User: A glutamate that takes three hydrogen bonds from an antibody Fv lies on a helix of this target, a hemerythrin HHE cation binding domain protein from Chrysiogenaceae.

Target: MALIQELIHDHKELFCLLDEVRQLGVGNETGRQKLMGAKKALLAHLEKEDRHLYPKLEQASRQDPRLGKIYSSFASEMDEISRFAVAFFEHPWEEKNRLDFARDFGKLYATLRQRISREESILYREFEKLST

Starting Fv: VH: DVQLQESGPSLVKPSQTLSLTCSVTGDVDKIGLLSWIRKFPGNRLEYMGFVFLGDFTFYNPSLKSRISITRDTSKNQYYLDLNSVTTEDTATYYCANLFRGYWGQGTLVTVSA VL: DIVLTQSPATLSVTPGNSVSLSCRASQSASRYLHWYQQKSHESPRLLIKYASTLMSGIPSRFSGSGSGTDFTLSINSVETEDFGMYFCQQSVGAPFTFGGGTKLEIK

In silico complex, binder last:
């Protein structure tokens, strides 16, 4: 499976897990287990990008200023979003704070959806150009 | 480029609230996540918490009942409040965007009777 | 909390020699381990992010390696400006803890 296809599959799996968490809630063990599964899926996905995607984009960006601006913007945003996501996933969510959970989960979900849309339409397409 | 600068009192008495301001200048839109870190005497660094986009906060559990981090978007300022301080809160306080590598200069706060 | 243990606590070196600084995590940090330098009276400076990615403007004599629980910062041919404190920080689990530091000093 090509790297980009694998990364897009990871995005789908992550959102599948997040959708299950939203439906189950965090007042039960199954929902909390799915939440931790989403954390693991996100971190594994980010490691894959760090190992296989970003080094090649960084190398190419040294000779292409347009790509350099794209790469730098995406890399910096990823760092901030991952810190937000990690802190969110590790919060001791319980039934008593379900309203705070719903609010913050909505923010995480929207943030990740917007980021992933831009990855697939911009960043991953730029990576595929390097292979041709 | 972004510049960060801490300001606030250098001396605070025990049981009072330590209040610091982080002022952001330059490309202020590049700061989505703003962290507070402190360095104790003896060179130990402690991650205190962050605010992301002014909405989501994380606080180190060791500080959760005492710490508040907020933002004023109209002034491009971030705030740290630490309640009920003791001499163990004596440290140099930094605001930072860790992953872009922007740090303030740090401000030493001494908690003393 | 994830505990980061740095060793040695102090490392004395003659300029021109090479050194390696260790950071060990109490649980896997994957590649989410970062290295900072802090000289006297200065703010911390990010040297390396994600275990091995050198930040722009950092001399190529600095390099990082490792994954999981064991990480190394290497300085090839130490220069006089390299003396100071070195900290590792992890970002796989909140709070994003720092190591206790290694002091690099002139021998």
């Amino acid at each position: 499976m090509a790297l980009i296809q694998e990364l897009i599959h990871d995005h789908k799996e992550l959102f599948c897990l997040l959708d299950e968490v939203r439906q189950l809630g965090v007042g039960n063990e199954t929902g909390r287990q799915k939440l931790m599964g989403a954390k693991k899926a996100l971190l594994a996905h980010l490691e894959k990008e760090d190992r296989h995607l970003y080094p090649k984009l960084e190398q190419a960006s040294r000779q292409d200023p347009r790509l350099g601006k794209i790469y730098s913007s995406f890399a910096s945003e990823m760092d901030e979003i991952s810190r937000f996501a990690v802190a969110f996933f590790e919060h001791p969510w319980e039934e008593k704070n379900r309203l705070d959970f719903a609010r913050d989960f909505g923010k995480l979900y929207a943030t990740l959806r917007q980021r992933i849309s831009r990855e697939e339409s911009i960043l991953y397409r730029e990576f595929e150009k390097l292979s041709t | 480029d972004v510049q960060l600068q801490e300001s606030g009192p250098s001396l605070v008495k025990p049981s009072q609230t330590l209040s610091l301001t982080c002022s952001v200048t330059g490309d202020v839109d590049k700061i989505g996540l703003l962290s507070w870190i402190r360095k104790f005497p003896g060179n130990r660094l402690e991650y205190m918490g962050f605010v992301f986009l002014g909405d989501f906060t994380f606080y180190n559990p060791s500080l959760k009942s005492r710490i508040s981090i907020t933002r004023d978007t109209s002034k491009n300022q971030y705030y740290l409040d630490l309640n009920s301080v003791t001499t163990e809160d004596t440290a140099t306080y930094y605001c930072a965007n860790l992953f872009r590598g922007y740090w303030g200069q740090g401000t030493l706060v001494t908690v003393s009777a | 909390d994830i505990v980061l243990t740095q060793s040695p606590a102090t490392l004395s070196v003659t300029p021109g020699n090479s050194v390696s600084l260790s950071c060990r995590a109490s649980q896997s940090a994957s590649r989410y381990l970062h290295w900072y330098q802090q000289k006297s009276h200065e703010s911390p400076r990010l040297l390396i992010k994600y275990a091995s990615t050198l930040m722009s403007g950092i001399p190529s004599r600095f390099s990082g390696s490792g994954s999981g629980t064991d990480f190394t910062l290497s300085i090839n041919s130490v220069e006089t400006e390299d003396f100071g404190m070195y900290f590792c920080q992890q970002s796989v689990g909140a709070p994003f803890t720092f190591g206790g530091g290694t002091k690099l000093e002139i021998k």

How do they meet?

Model: The heavy chain surrounds that glutamate, Glu80, and covers target Phe84 and Ala87, while the light chain reaches Asp50 and Asp79. All structures and outcomes here are computed rather than measured, with binding changes reflecting how a structure predictor rates each variant's interface.

Numbering is sequential along each chain, and residues without a heavy-chain or light-chain label are the target's. Each trial builds on the best design so far, the reference.

User: Light-chain Phe96 packs against Arg83 and Val86. What does Phe96Tyr do?

Model: It is computed to be strongly unfavorable. The tyrosine only grazes Arg83, the pose shifts, and heavy-chain contacts with Glu80, Phe84 and Ala87 are lost. The added hydroxyl probably fits poorly here.

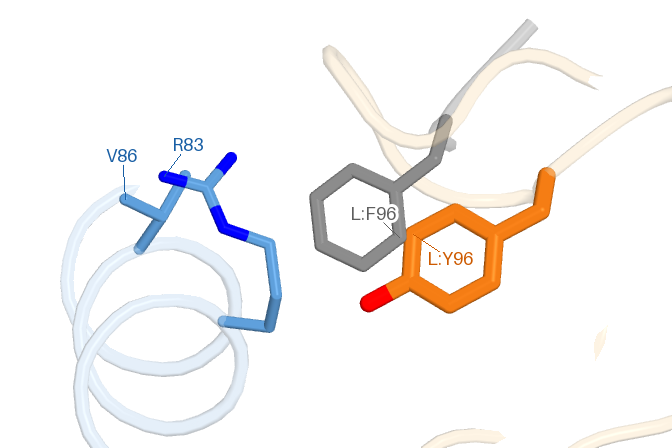
Light-chain Phe96Tyr, with the old side chain gray, the new one orange, and target Arg83 and Val86 blue. Here and below, any dashes link polar atoms that lie close in one sampled model; a bond that most other predictions lack is treated as absent in the text.

User: What about heavy-chain Phe56Ile and Arg100Gln with light-chain Ala94Val? The phenylalanine touches Phe84, Ala87, Phe88 and Asp104, and the arginine Ser76. The alanine meets Ala87, its backbone hydrogen-bonding to Glu90.

Model: Together they are computed to be unfavorable. Isoleucine reaches only Phe84 and Lys107, glutamine keeps Ser76, and valine adds packing but drops the hydrogen bond. Reduced aromatic coverage may matter, though no substitution is isolated.

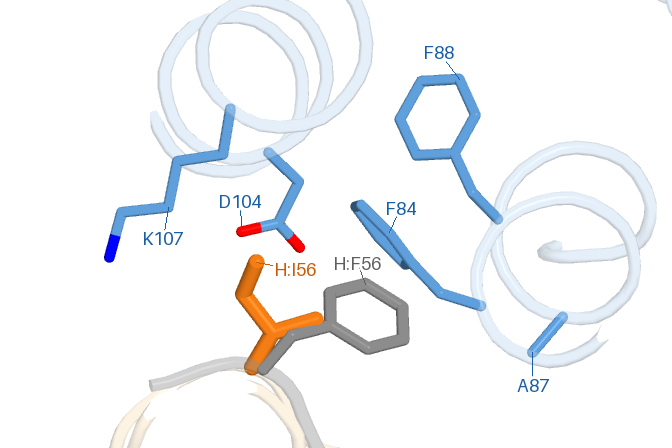
Heavy-chain Phe56Ile beside target Phe84, Ala87, Phe88, Asp104 and Lys107.

User: And heavy-chain Gly32Val and Phe50Tyr with light-chain Tyr32Ala? The glycine's backbone bonds to Glu80, the phenylalanine covers Phe84 and Ala87, and the tyrosine hydrogen-bonds to the backbones of Leu43 and Glu47.

Model: This set is computed to be strongly unfavorable. No reliable pose emerges, so contacts cannot identify the cause.

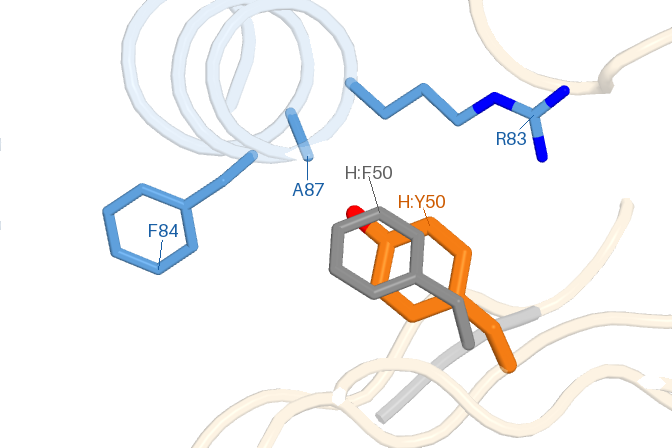
Heavy-chain Phe50Tyr near target Arg83, Phe84 and Ala87.

User: Heavy-chain Phe99 rests on Asp79. Suppose Phe99Glu joins heavy-chain Gly32Asp, by Glu80, and light-chain Ala94Gly, by Ala87 and Glu90?

Model: The computed effect is strongly unfavorable, leaving the Fv's placement uncertain. The new carboxylates plausibly repel Asp79 and Glu80, but the added glycine could also contribute.

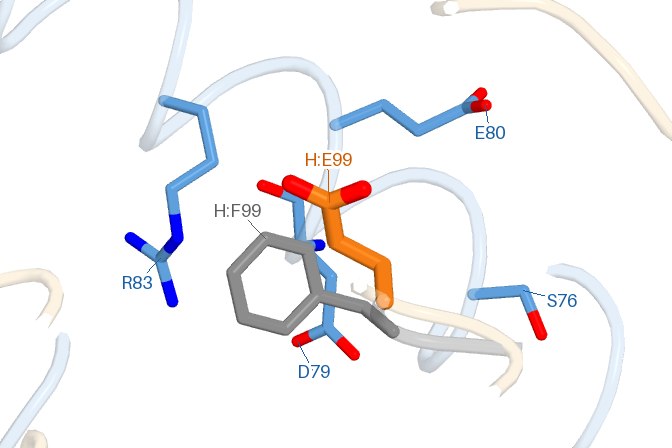
Heavy-chain Phe99Glu laid onto the reference pose, with target Ser76, Asp79, Glu80 and Arg83.

User: Heavy-chain Leu33 lies against Glu80 and Arg83, with a backbone hydrogen bond to Glu80. How does Leu33Arg fare?

Model: Even alone, it is computed to be strongly unfavorable, with no dependable pose. Although arginine could pair with Glu80, it may crowd the site or repel Arg83.

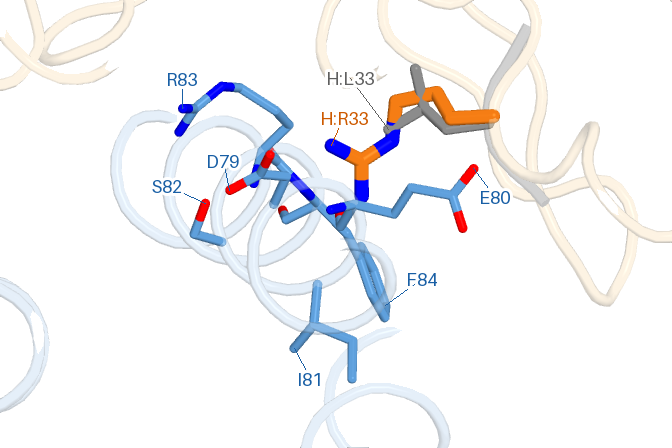
Heavy-chain Leu33Arg laid onto the reference pose, with target Asp79 through Phe84.

User: Light-chain Tyr50 touches Asp50 and hydrogen-bonds to Asp79. What follows from Tyr50Trp?

Model: The substitution is computed to be unfavorable. Tryptophan lies on Ala75 and Asp79, and light-chain Arg31 gains a salt bridge to Asp50. Losing the hydroxyl's bond probably outweighs both.

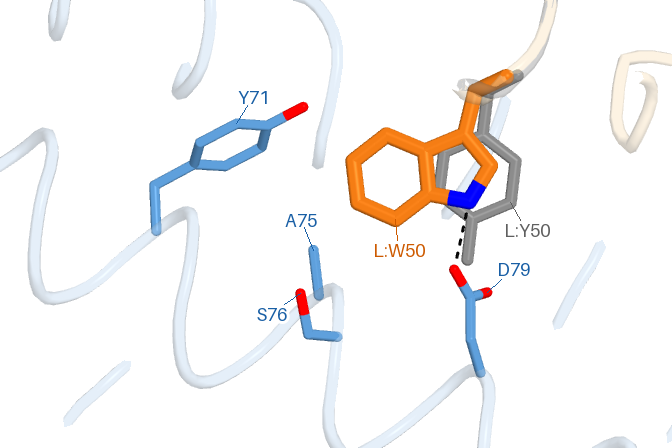
Light-chain Tyr50Trp near target Ala75 and Asp79, with the old binder laid onto the new pose.

User: Light-chain Lys49, in the framework, has no steady target contact. What about Lys49Tyr?

Model: This is computed to be favorable and becomes the reference. Tyrosine meets Ala75, heavy-chain Leu53 reaches Phe84, and heavy-chain Arg100 trades Ser76 for a salt bridge with Glu80, while heavy-chain Gly32 loses its bond. The benefit may come from this wider resettling more than the ring itself.

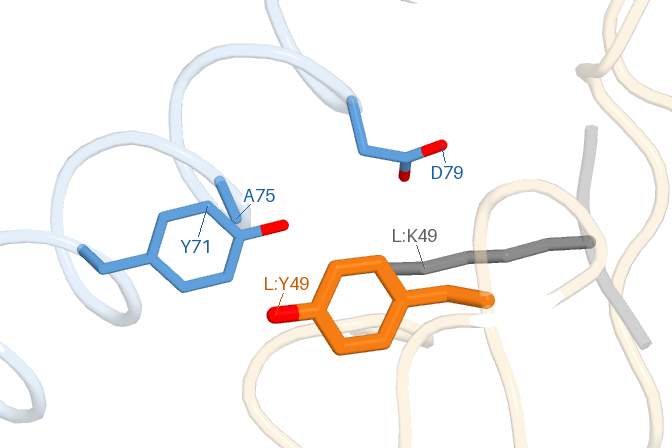
Light-chain Lys49Tyr beside target Tyr71, Ala75 and Asp79.

User: Light-chain Tyr32 now hydrogen-bonds to Asp50. What happens with Tyr32Arg?

Model: Arginine is computed to be favorable and is carried forward. It forms a salt bridge with Asp50, hydrogen-bonds to Ser82 and leans on Leu46. A long, positive side chain seems to suit this acidic spot.

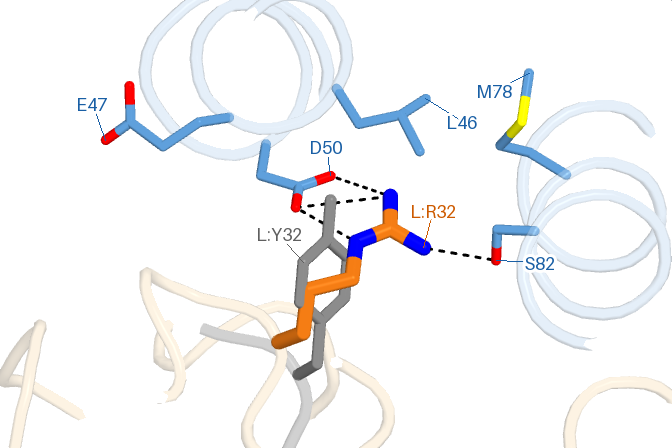
Light-chain Tyr32Arg among target Leu46, Asp50 and Ser82.

User: Heavy-chain Phe52 spans Glu80 and Phe84. How does Phe52Val compare?

Model: It is computed to be unfavorable. Valine retains only Phe84, while heavy-chain Leu53 leaves that residue and heavy-chain Asp55 loses its salt bridge to Lys107. The larger ring likely supports the whole loop's position.

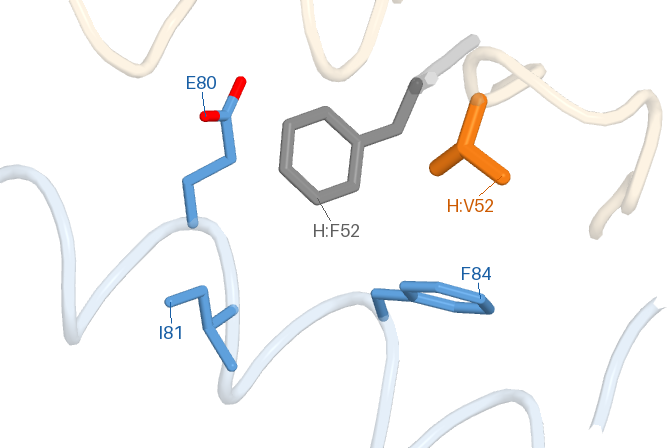
Heavy-chain Phe52Val with target Glu80, Ile81 and Phe84.

User: Light-chain Phe96 still sits on Arg83 and Val86. What about Phe96Trp?

Model: The computed result is neutral, so the reference stands. Tryptophan keeps both partners, with contacts gained and lost elsewhere. This suggests that tyrosine's difficulty here lies in its hydroxyl more than its size.

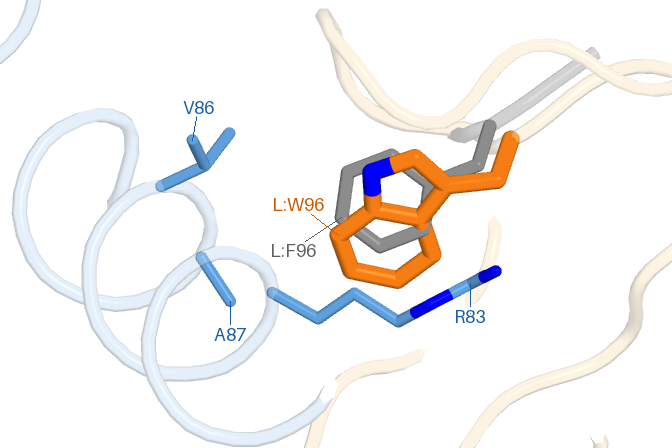
Light-chain Phe96Trp beside target Arg83, Val86 and Ala87.

User: And heavy-chain Arg100Lys, where arginine forms a salt bridge with Glu80?

Model: Essentially no change is computed, and arginine stays. Lysine makes the same bridge, so either cation appears adequate.

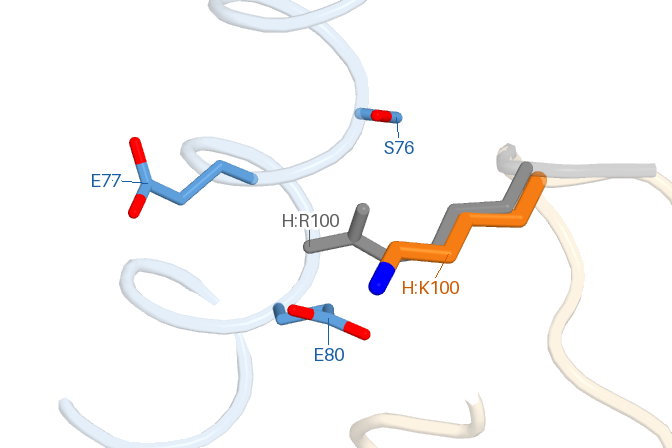
Heavy-chain Arg100Lys near target Ser76, Glu77 and Glu80.

User: Consider heavy-chain Gly32Asp and Phe52Ser with light-chain Arg31Lys. The glycine now skims Glu80, the phenylalanine covers Glu80 and Phe84, and the arginine touches Glu47, Asp50 and the like-charged Arg51.

Model: The combination is computed to be strongly unfavorable and yields no trustworthy pose. Aspartate beside Glu80 and the missing ring are both plausible causes, but their effects cannot be separated from the lysine's.

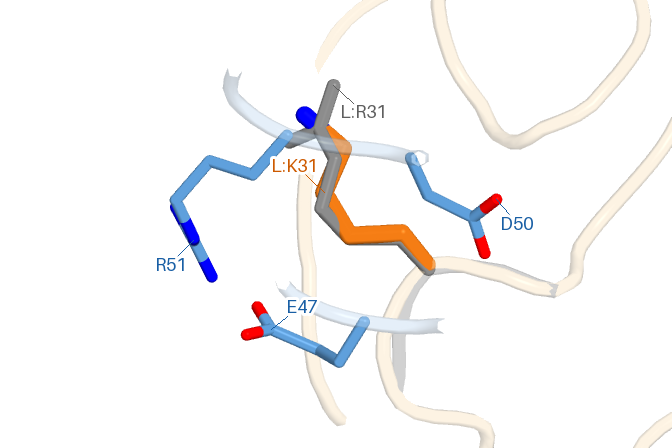
Light-chain Arg31Lys laid onto the reference pose, with target Glu47, Asp50 and Arg51.

User: Light-chain Tyr49 rests on Ala75. What does Tyr49Arg do?

Model: It is computed to be neutral, leaving the reference unchanged. Arginine just brushes Tyr71, and Glu80 regains its bond to heavy-chain Gly32 while losing its bridge to heavy-chain Arg100. Apparently this position neither requires Ala75 packing nor excludes positive charge.

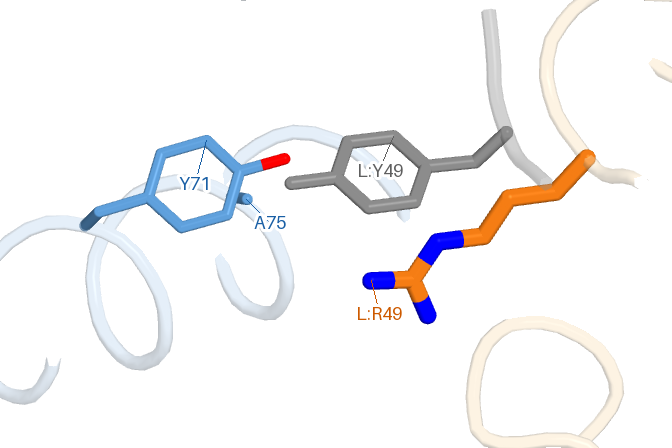
Light-chain Tyr49Arg with target Tyr71 and Ala75.

User: Heavy-chain Gly32 has only slight contact with Glu80 in the reference. How about Gly32Tyr?

Model: Tyrosine is computed to be unfavorable, despite packing against Glu77 and Glu80 and making a backbone bond to the latter. Heavy-chain Leu53 loses Phe84, but the contacts do not clearly explain the result.

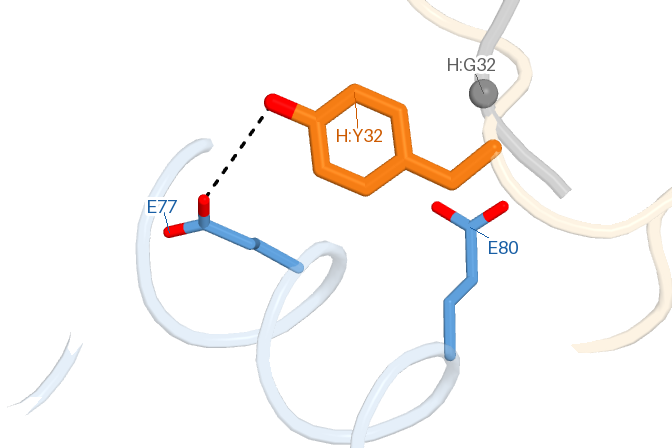
Heavy-chain Gly32Tyr beside target Glu77 and Glu80.

User: Light-chain Thr53 touches Glu58. What comes of Thr53Ser?

Model: This trial is computed to be neutral, and threonine remains. Serine keeps Glu58 and hydrogen-bonds to Tyr71, while light-chain Tyr50 loses packing against Asp50 and Tyr54. The changes may cancel.

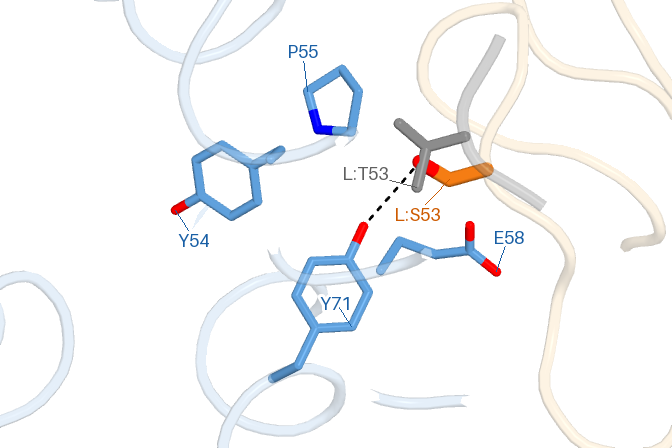
Light-chain Thr53Ser among target Tyr54, Pro55, Glu58 and Tyr71.

User: What about heavy-chain Gly54Asn with light-chain Tyr49Arg and Val92Ile? The glycine lacks a steady contact, the tyrosine lies on Ala75, and the valine grazes Val86 and Glu90.

Model: Together they are computed to be favorable, and all are kept. Asparagine packs against Lys107 and bonds to it through the backbone. Arginine only skims Tyr71, as isoleucine does Leu43, Val86 and Glu90. Heavy-chain Gly32, Leu33 and Phe50 gain contacts with Glu80, Arg83 and Phe84 respectively, though salt bridges to Glu80 and Lys107 disappear. Since light-chain Tyr49Arg alone is neutral, the gain probably involves one or both of its companions.

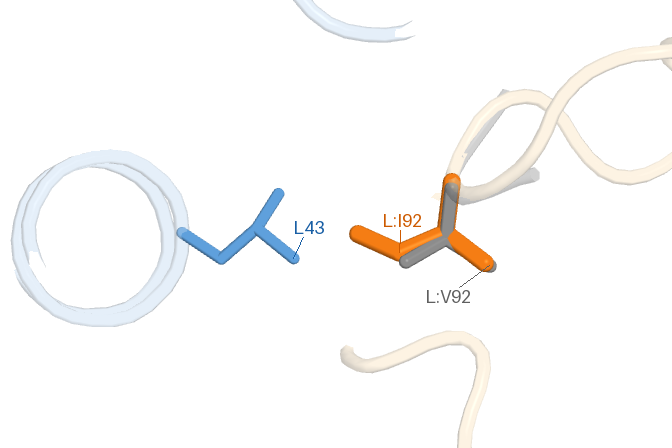
Light-chain Val92Ile near target Leu43.

User: Which design is best overall?

Model: The one carrying heavy-chain Gly54Asn and light-chain Tyr32Arg, Lys49Arg and Val92Ile. It is computed to be far more favorable than the start, with a confidently predicted interface.

Final Fv: VH: DVQLQESGPSLVKPSQTLSLTCSVTGDVDKIGLLSWIRKFPGNRLEYMGFVFLNDFTFYNPSLKSRISITRDTSKNQYYLDLNSVTTEDTATYYCANLFRGYWGQGTLVTVSA VL: DIVLTQSPATLSVTPGNSVSLSCRASQSASRRLHWYQQKSHESPRLLIRYASTLMSGIPSRFSGSGSGTDFTLSINSVETEDFGMYFCQQSIGAPFTFGGGTKLEIK

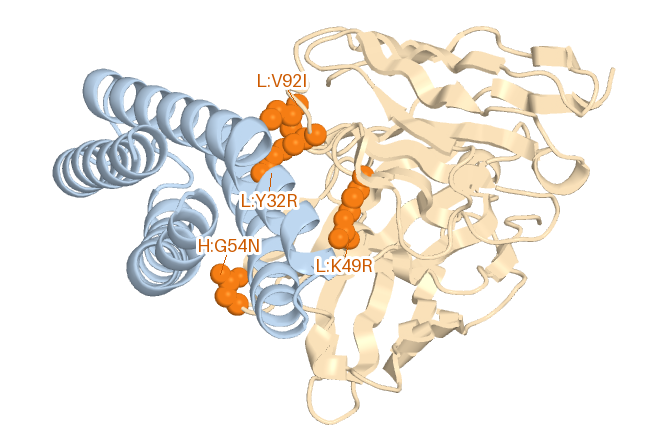
The final complex, with the target pale blue, the binder pale orange, and side chains that differ from the start as orange spheres.

User: What does this target want from a binder?

Model: The predictions favor aromatic cover over Phe84 and its neighbors, supplied by heavy-chain Phe52 and probably heavy-chain Phe50 and Phe56. Glu80 takes hydrogen bonds from heavy-chain Gly32, Leu33 and Asn97, while Arg83 suits phenylalanine or tryptophan at light-chain 96. The other acids favor polar partners: arginine at light-chain 32 for Asp50, and tyrosine at light-chain 50 for Asp79.

There is latitude for tyrosine or arginine at light-chain 49, threonine or serine at light-chain 53, and arginine or lysine at heavy-chain 100. Heavy-chain Asn54 and light-chain Ile92 are supported only in combination.

The predictions disfavor arginine at heavy-chain 33, a smaller side chain at heavy-chain 52, tyrosine at light-chain 96 and tryptophan at light-chain 50. They also lean against replacing heavy-chain Gly32 and, from combined substitutions only, against adding acids beside Asp79 and Glu80.